The target was the DUF1971 domain-containing protein from Sphingomonadales, possibly one domain of a longer chain.

Target sequence: MSDPAALPASAAPYRKIGPFDATTLPSGLRAEHRLKEDVWGKLELLEGSVDFVWDDGRTANRHRLTTGNIQWVTPTTPHHLEVSAPFRLTIEFWK

Starting antibody Fv, heavy then light chain, each numbered sequentially: VH: DVKLQESGGGLVQPGGSLKLSCAASGFTFSDYYMSWVRQTPEKRLEWVAYIVADGRRTYYPDTVKGRFTISRDNAKNTLYLQMNSLKEDTAMYYCARLDPLDYGIGVFDVWGAGTTVTVSS VL: DIQMTQSPSSLSASLGGKVTITCKASQDISKFLAWYQHKPGKGPRLLIHYADTLEPGIPSRFSGSGSGRDYSFSISNLEPEDIATYYCLQYYNKYTFGGGTKLEIK

Modelled complex:
Amino acid sequence: MSDPAALPASAAPYRKIGPFDATTLPSGLRAEHRLKEDVWGKLELLEGSVDFVWDDGRTANRHRLTTGNIQWVTPTTPHHLEVSAPFRLTIEFWK
Amino acid sequence: DVKLQESGGGLVQPGGSLKLSCAASGFTFSDYYMSWVRQTPEKRLEWVAYIVADGRRTYYPDTVKGRFTISRDNAKNTLYLQMNSLKEDTAMYYCARLDPLDYGIGVFDVWGAGTTVTVSS
Amino acid sequence: DIQMTQSPSSLSASLGGKVTITCKASQDISKFLAWYQHKPGKGPRLLIHYADTLEPGIPSRFSGSGSGRDYSFSISNLEPEDIATYYCLQYYNKYTFGGGTKLEIK
Repeated sequence: MSDPAALPASAAPYRKIGPFDATTLPSGLRAEHRLKEDVWGKLELLEGSVDFVWDDGRTANRHRLTTGNIQWVTPTTPHHLEVSAPFRLTIEFWK
Repeated sequence: DVKLQESGGGLVQPGGSLKLSCAASGFTFSDYYMSWVRQTPEKRLEWVAYIVADGRRTYYPDTVKGRFTISRDNAKNTLYLQMNSLKEDTAMYYCARLDPLDYGIGVFDVWGAGTTVTVSS
Repeated sequence: DIQMTQSPSSLSASLGGKVTITCKASQDISKFLAWYQHKPGKGPRLLIHYADTLEPGIPSRFSGSGSGRDYSFSISNLEPEDIATYYCLQYYNKYTFGGGTKLEIK
């Protein structure tokens, strides 16, 4: 489920990384990490599936992303990816 | 000013243990991931460990995994490195702050001046 | 594990000149590469991240470039304060530093 939570109307994309698959995904994205203040991430699942996990203590913190799903990442919120199946994804950063 | 100050280095025998400390000031310590990086006598830099802001997750290279433990006390603004079973670990040990950069994968942005550990036989 | 081969291991250059240092990764690291300056008695200083993005406050005479496995770092208009050892860092998969390049001004 994709939620464009709290993205300012003035925000614009400024950097894109990927596409990544299970063999090319940087290890730092599988470890707990977080974006800078004032930076949003737009993670788009192009193919396959990946698990997106919030690490901020919320309940219902795990989301299976599948082809076509978009997951927004809010500033400073810790999260990581878990890989159990083939996938292809991109991440675009907005500020 | 952001400042990191390491202490606790010294001379230790092979198989011994040592605990390093790093005092942080000039920033909100509990908001940052922290790390240890060492410089060998051959002047190579090697990442040793990092720890997330609340201390619940830690990460290590295979060379020290199981022997070293990184920890933090956010109330004291202090980072620690417990080193056990010391062997080829002679180095200058640096405390370093991780900056998530724009894309979340951290790099070492602020470093201390280091503390020396010598493992001698 | 990713190996980083940094060249040259040392170099000498004249004030006002230009130097270039290279790092080669053992596999594609997708521009997850940083450059550091290290002076004796101090901790390293981050200069560049993501291969070519200067950190705030770093002079524009420092530059980086590259993609895939092959990366370069240059200093133009060399100044006395540039005497240091320089390191690349890959942060694509864990962290691996290059072997370092000691820069001297003649």

All structures here are computed models, and the effects on binding are estimates drawn from them that no experiment has yet tested.

Variant 1: heavy-chain position 33

The first mutation was Y to D at position 33 of the heavy chain, in CDR-H1. The variant was far less likely to bind than the starting design, by the model, so the starting design stayed the baseline. Y33 had hydrogen-bonded to target E32 and packed against E32, H33 and R34. D33 kept no steady contact, and neighboring heavy-chain contacts from D31, V52 and Y59 were lost too. A likely reason is that an acid here faces the like charge of E32 and lacks the ring's packing surface.

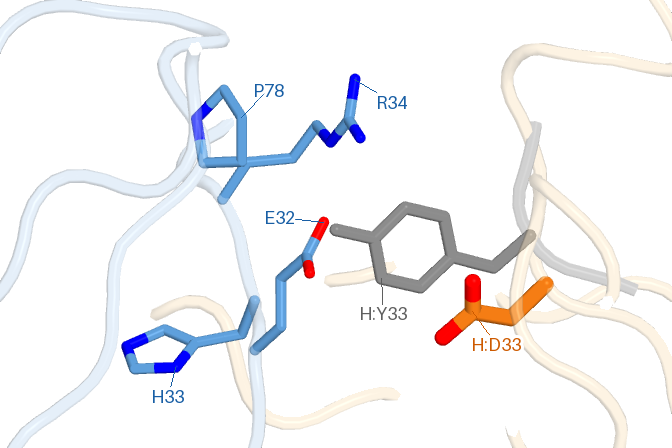
Heavy-chain Y to D at position 33, with the old side chain in gray, the new one in orange and target residues E32, H33, R34 and P78 in blue. Dashes in these pictures mark polar contacts in a single prediction; a bond that most other predictions lack is treated as absent in the text.

Variant 2: heavy-chain positions 101 and 103

Two CDR-H3 mutations were combined, L to D at position 101 and Y to D at position 103. By the model, the variant was about as likely to bind as the baseline, which did not change. L101 had only grazed target K36, whereas D101 formed a salt bridge with R15. Y103 had packed on R15 and F93, and D103 kept only the F93 contact. The new charge pairing may have offset the lost aromatic packing.

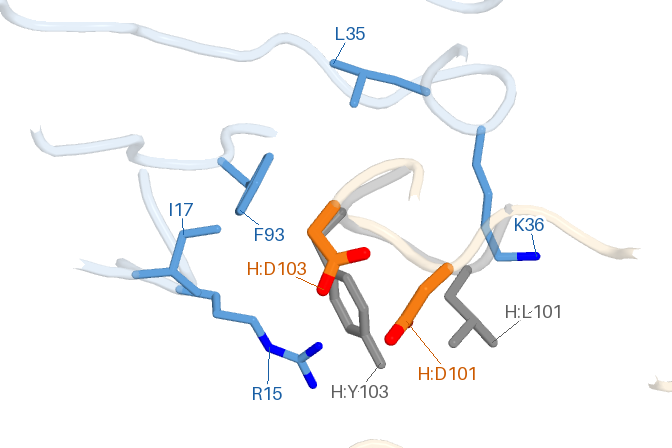
Heavy-chain L to D at position 101 and Y to D at position 103, near target R15, I17, L35, K36 and F93.

Variant 3: light-chain positions 32 and 92

Here the light chain changed twice, F to G at position 32 in CDR-L1 and Y to H at position 92 in CDR-L3. The model saw no real difference in the likelihood of binding, and the baseline was kept. F32 had packed on target I17, F20 and P26, and G32 touched nothing steadily. H92 kept the side-chain hydrogen bond to the backbone of T24 and the packing on P26, but lost the backbone pairing with S27. The contacts alone would have suggested a loss, so they do not explain the result.

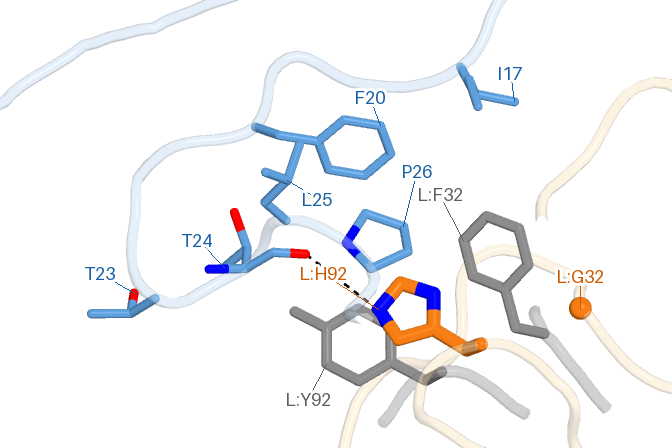
Light-chain F to G at position 32 and Y to H at position 92, near target I17, F20, T23, T24, L25 and P26.

Variant 4: heavy-chain position 57

This variant had one mutation, R to S at position 57 in CDR-H2. It was less likely to bind, by the model, and was not carried forward. R57 had formed salt bridges with target E32 and D55 and a hydrogen bond to H80. S57 made only slight contact with E32. The probable cause is the loss of a positive charge between two acids, which a short neutral side chain cannot replace.

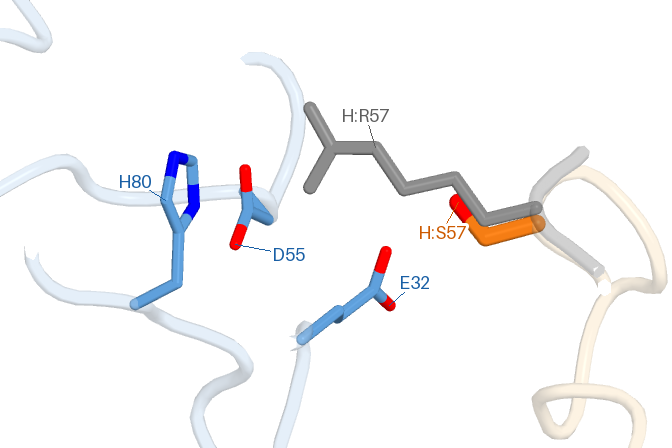
Heavy-chain R to S at position 57, near target E32, D55 and H80.

Variant 5: heavy-chain position 103 and light-chain position 94

Y to F at heavy-chain position 103 was paired with K to G at light-chain position 94, in CDR-L3. By the model the pair was more likely to bind, and it became the new baseline. F103 still packed on target R15 and F93 and now reached I17 as well. G94 kept the hydrogen bond to S27, which comes from the backbone and so survived the loss of the lysine side chain. A ring without a hydroxyl may suit this partly nonpolar patch, though the two mutations were never separated.

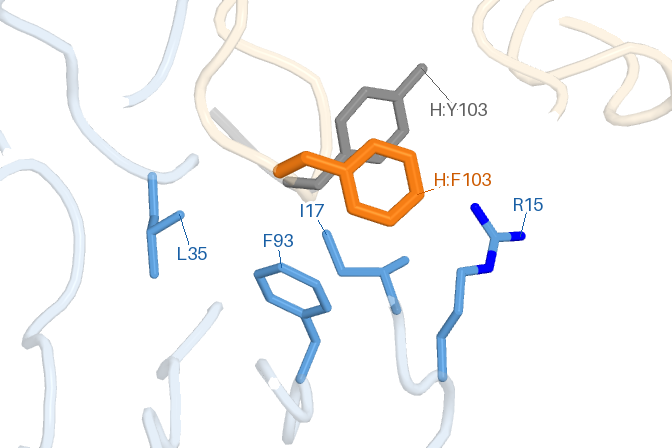
Heavy-chain Y to F at position 103, near target R15, I17, L35 and F93.

Variant 6: heavy-chain positions 57 and 100

R to H at position 57 was combined with P to D at position 100, in CDR-H3. The model rated this variant far less likely to bind, and the baseline stood. H57 lost the salt bridges to target E32 and D55, while D100 gained one with R34 and gave up the packing on K36. The new ion pair evidently did not make up for the losses. The missing arginine charge is a plausible cause, in line with R to S at the same position, but the pair leaves the shares unresolved.

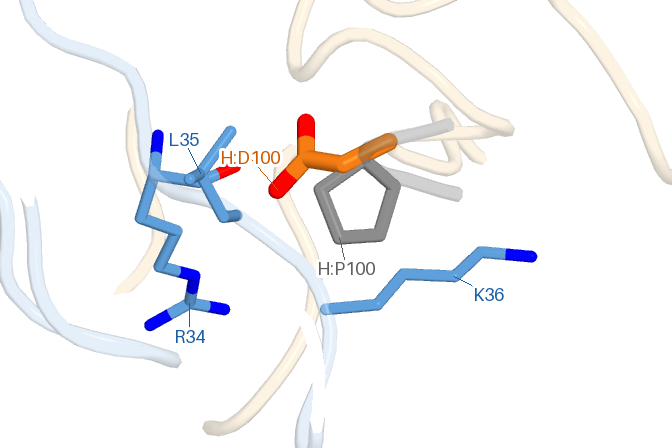
Heavy-chain P to D at position 100, near target R34, L35 and K36.

Variant 7: heavy-chain positions 100 and 103

The mutations were P to S at position 100 and F to D at position 103. Binding was about as likely as for the baseline, by the model, so nothing was carried forward. S100 replaced the proline's packing on target R34 and K36 with hydrogen bonds, from its side chain to the backbone of R34 and from its backbone to K36. D103 kept F93 but lost R15 and I17. New polar contacts may have balanced the lost packing.

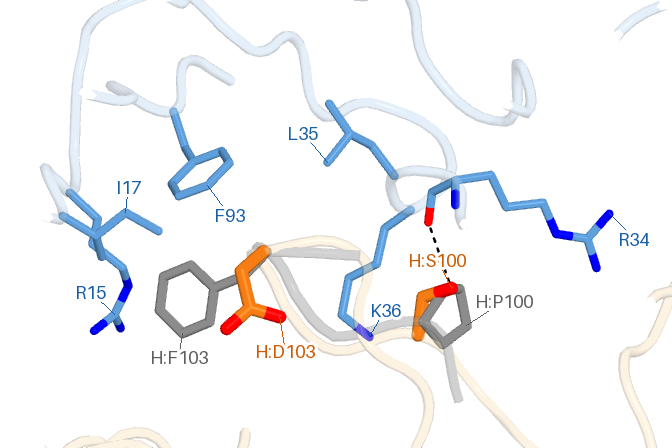
Heavy-chain P to S at position 100 and F to D at position 103, near target R15, I17, R34, L35, K36 and F93.

Variant 8: light-chain position 93

A single CDR-L3 mutation was made, N to Q at position 93 of the light chain. This variant was more likely to bind, by the model, and replaced the baseline. N93 had packed on target S27 and hydrogen-bonded to it. Q93 instead hydrogen-bonded to the backbone of L25. The extra length of glutamine probably allowed the amide to find this different partner.

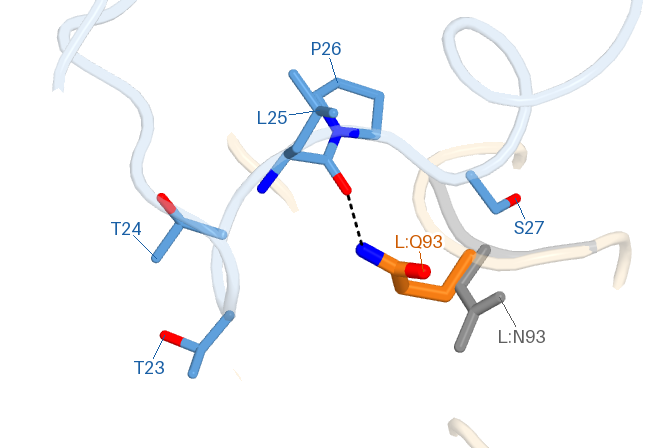
Light-chain N to Q at position 93, near target T23, T24, L25, P26 and S27.

Variant 9: heavy-chain positions 101 and 104

Two CDR-H3 residues changed, L to I at position 101 and G to R at position 104. By the model, the result was far less likely to bind, and it was set aside. I101 made only slight contacts, much as L101 had. G104 had lain close to target H33, R34 and L35, but R104 held no steady contact, and the neighboring I105 lost its packing on P26. A large side chain probably fits poorly at position 104, though the mutations came together.

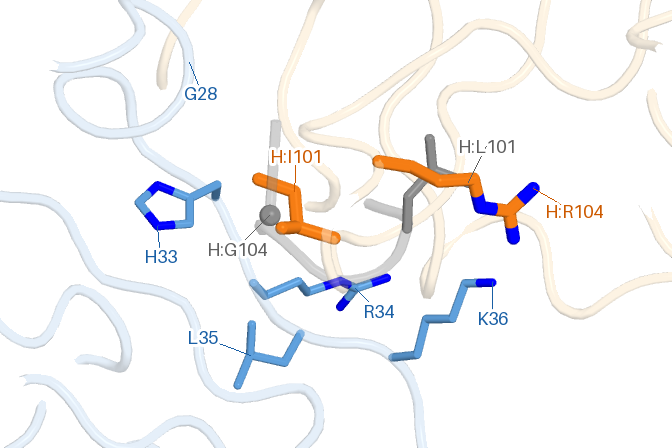
Heavy-chain L to I at position 101 and G to R at position 104, with the old binder laid onto the new pose, near target G28, H33, R34, L35 and K36.

Variant 10: heavy-chain position 54

The mutation was D to S at position 54, in CDR-H2. The model gave about the same likelihood of binding, and the baseline was retained. D54 had sat near target E32, acid beside acid, and S54 made no steady contact. Easing that repulsion should have helped slightly, but a salt bridge between heavy-chain D102 and target R15 also disappeared, which may have cancelled the benefit.

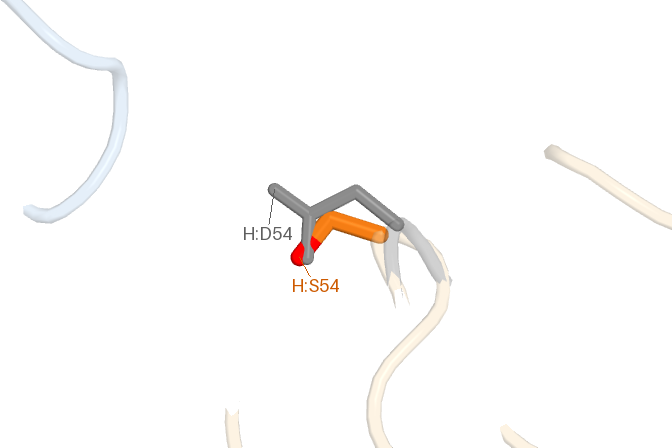
Heavy-chain D to S at position 54, with no target residue close enough to be drawn.

Variant 11: heavy-chain positions 103 and 104

F to N at position 103 was combined with G to H at position 104. This variant was far less likely to bind, by the model, and was dropped. N103 only skimmed target R15 and F93, where F103 had packed on both and on I17. H104 packed on L29, H33, L35, I91 and F93, yet I105 lost its contacts with G28 and L29. The added bulk of histidine may have displaced I105, although the loss of the phenylalanine could also have contributed.

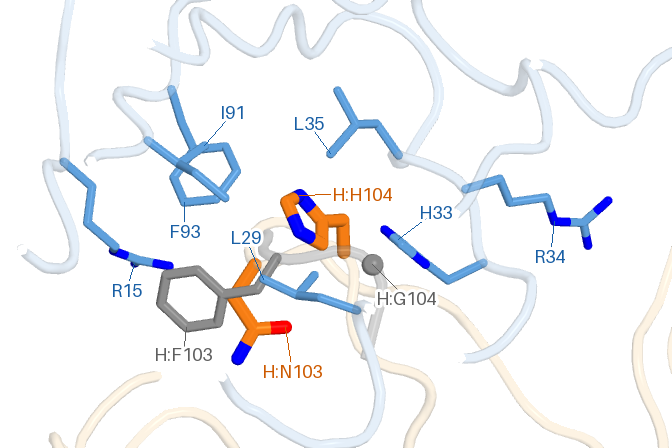
Heavy-chain F to N at position 103 and G to H at position 104, near target R15, L29, H33, R34, L35, I91 and F93.

Variant 12: heavy-chain positions 54 and 101

D to S at position 54 returned, now joined by L to D at position 101. By the model this variant was more likely to bind, and both mutations entered the baseline. S54 again removed an acid from beside target E32, and D101 lay near K36 with only slight contact. Several neighboring contacts were lost, so the contact list does not account for the gain. An acid near a lysine is favorable in charge, and D to S alone had changed little, but L to D was not tested alone.

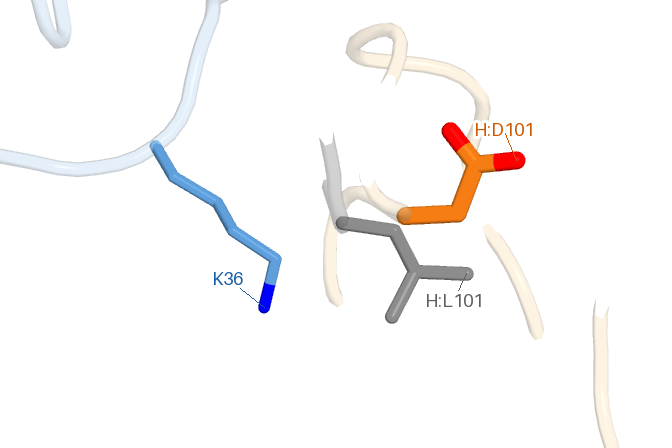
Heavy-chain L to D at position 101, near target K36.

Variant 13: heavy-chain position 105

One CDR-H3 mutation was made, I to E at position 105. The variant was far less likely to bind, by the model, and the baseline held. I105 had packed on target P26, G28 and L29. E105 exchanged that for a hydrogen bond to the backbone of G28. The likely penalty is a charged group placed where a greasy one had been, and contacts gained by D99 and D102 did not compensate.

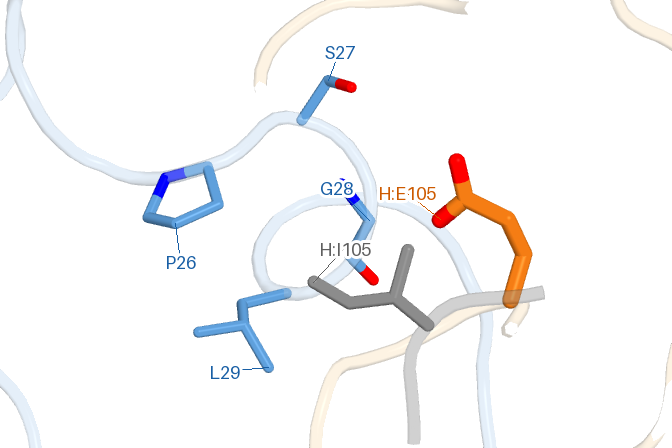
Heavy-chain I to E at position 105, near target P26, S27, G28 and L29.

Variant 14: heavy-chain positions 56 and 103

The mutations were R to K at position 56, in CDR-H2, and F to D at position 103. Together they made binding less likely, by the model, and were not kept. R56 had only brushed target D55, and K56 made no steady contact. D103 gained a salt bridge with R15 but lost the packing on I17 and F93. Aromatic surface may have been worth more than the ion pair here, yet aspartate at 103 had been tolerated in two earlier combinations.

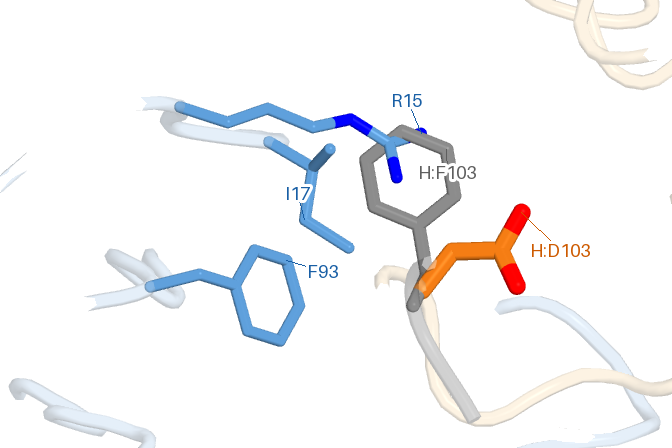
Heavy-chain F to D at position 103, near target R15, I17 and F93.

Variant 15: heavy-chain positions 102 and 104

D to I at position 102 was combined with G to E at position 104. The pair was far less likely to bind, by the model, and was rejected. I102 packed on target R15, while E104 made only slight contacts with G28, L29 and H33. I105 again lost its packing on G28 and L29. Crowding at position 104 is a reasonable suspect, but the removal of the acid at 102 cannot be excluded.

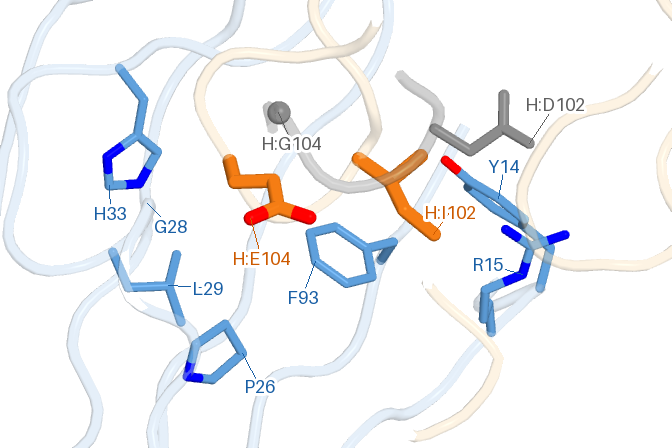
Heavy-chain D to I at position 102 and G to E at position 104, near target Y14, R15, P26, G28, L29, H33 and F93.

Variant 16: heavy-chain position 105

I to G at position 105 was made alone. It left the variant far less likely to bind, by the model, so the baseline was unchanged. The packing of I105 on target P26, G28 and L29 shrank to slight contact with G28 and H33. Since glycine adds no charge, the loss of nonpolar bulk is probably enough to explain the drop.

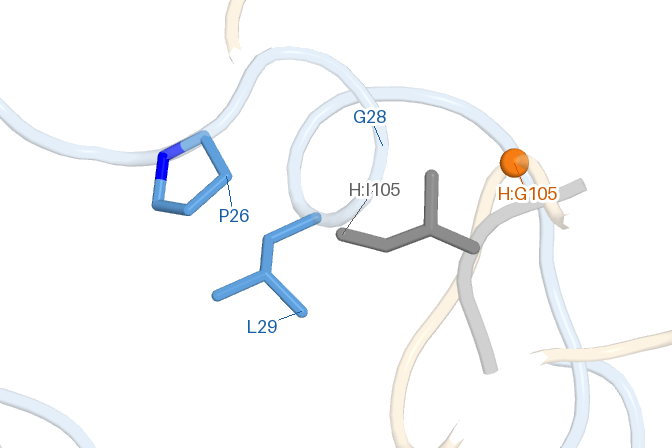
Heavy-chain I to G at position 105, near target P26, G28 and L29.

The best design overall

The best design was the baseline set by variant 12. It carried D54S, L101D and Y103F in the heavy chain and N93Q and K94G in the light chain, and was far more likely to bind than the starting design, by the model.

Final sequence: VH: DVKLQESGGGLVQPGGSLKLSCAASGFTFSDYYMSWVRQTPEKRLEWVAYIVASGRRTYYPDTVKGRFTISRDNAKNTLYLQMNSLKEDTAMYYCARLDPDDFGIGVFDVWGAGTTVTVSS VL: DIQMTQSPSSLSASLGGKVTITCKASQDISKFLAWYQHKPGKGPRLLIHYADTLEPGIPSRFSGSGSGRDYSFSISNLEPEDIATYYCLQYYQGYTFGGGTKLEIK

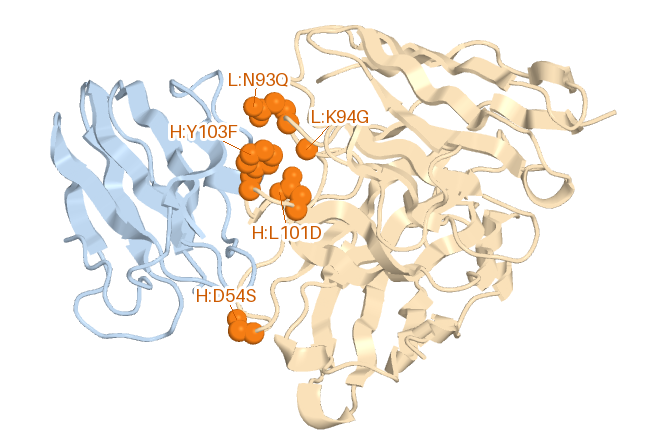
The whole final complex, with the target in pale blue, the binder in pale orange and the side chains that differ from the start as orange spheres.

What this target wants from a binder

The predictions favored a nonpolar side chain at heavy-chain 105, against target P26, G28 and L29; both glutamate and glycine there were strongly disfavored. They also favored keeping glycine at 104, since arginine, histidine and glutamate all came with large losses, though always beside a second mutation. Near the acids E32 and D55, arginine at heavy-chain 57 looked important, and tyrosine at 33 was far better than aspartate.

At heavy-chain 103, phenylalanine appeared in the best design, packed on R15, I17 and F93. Aspartate was neutral in two combinations and unfavorable in a third, so the preference for an aromatic is moderate. Aspartate at 101, near K36 and R15, was acceptable or better, but only in combinations. In the light chain, glutamine at 93 was favored over asparagine, and glycine at 94 was compatible with a backbone hydrogen bond to S27. The main things to avoid, on these predictions, are acids facing E32, bulk at 104 and any loss of the nonpolar contact at 105.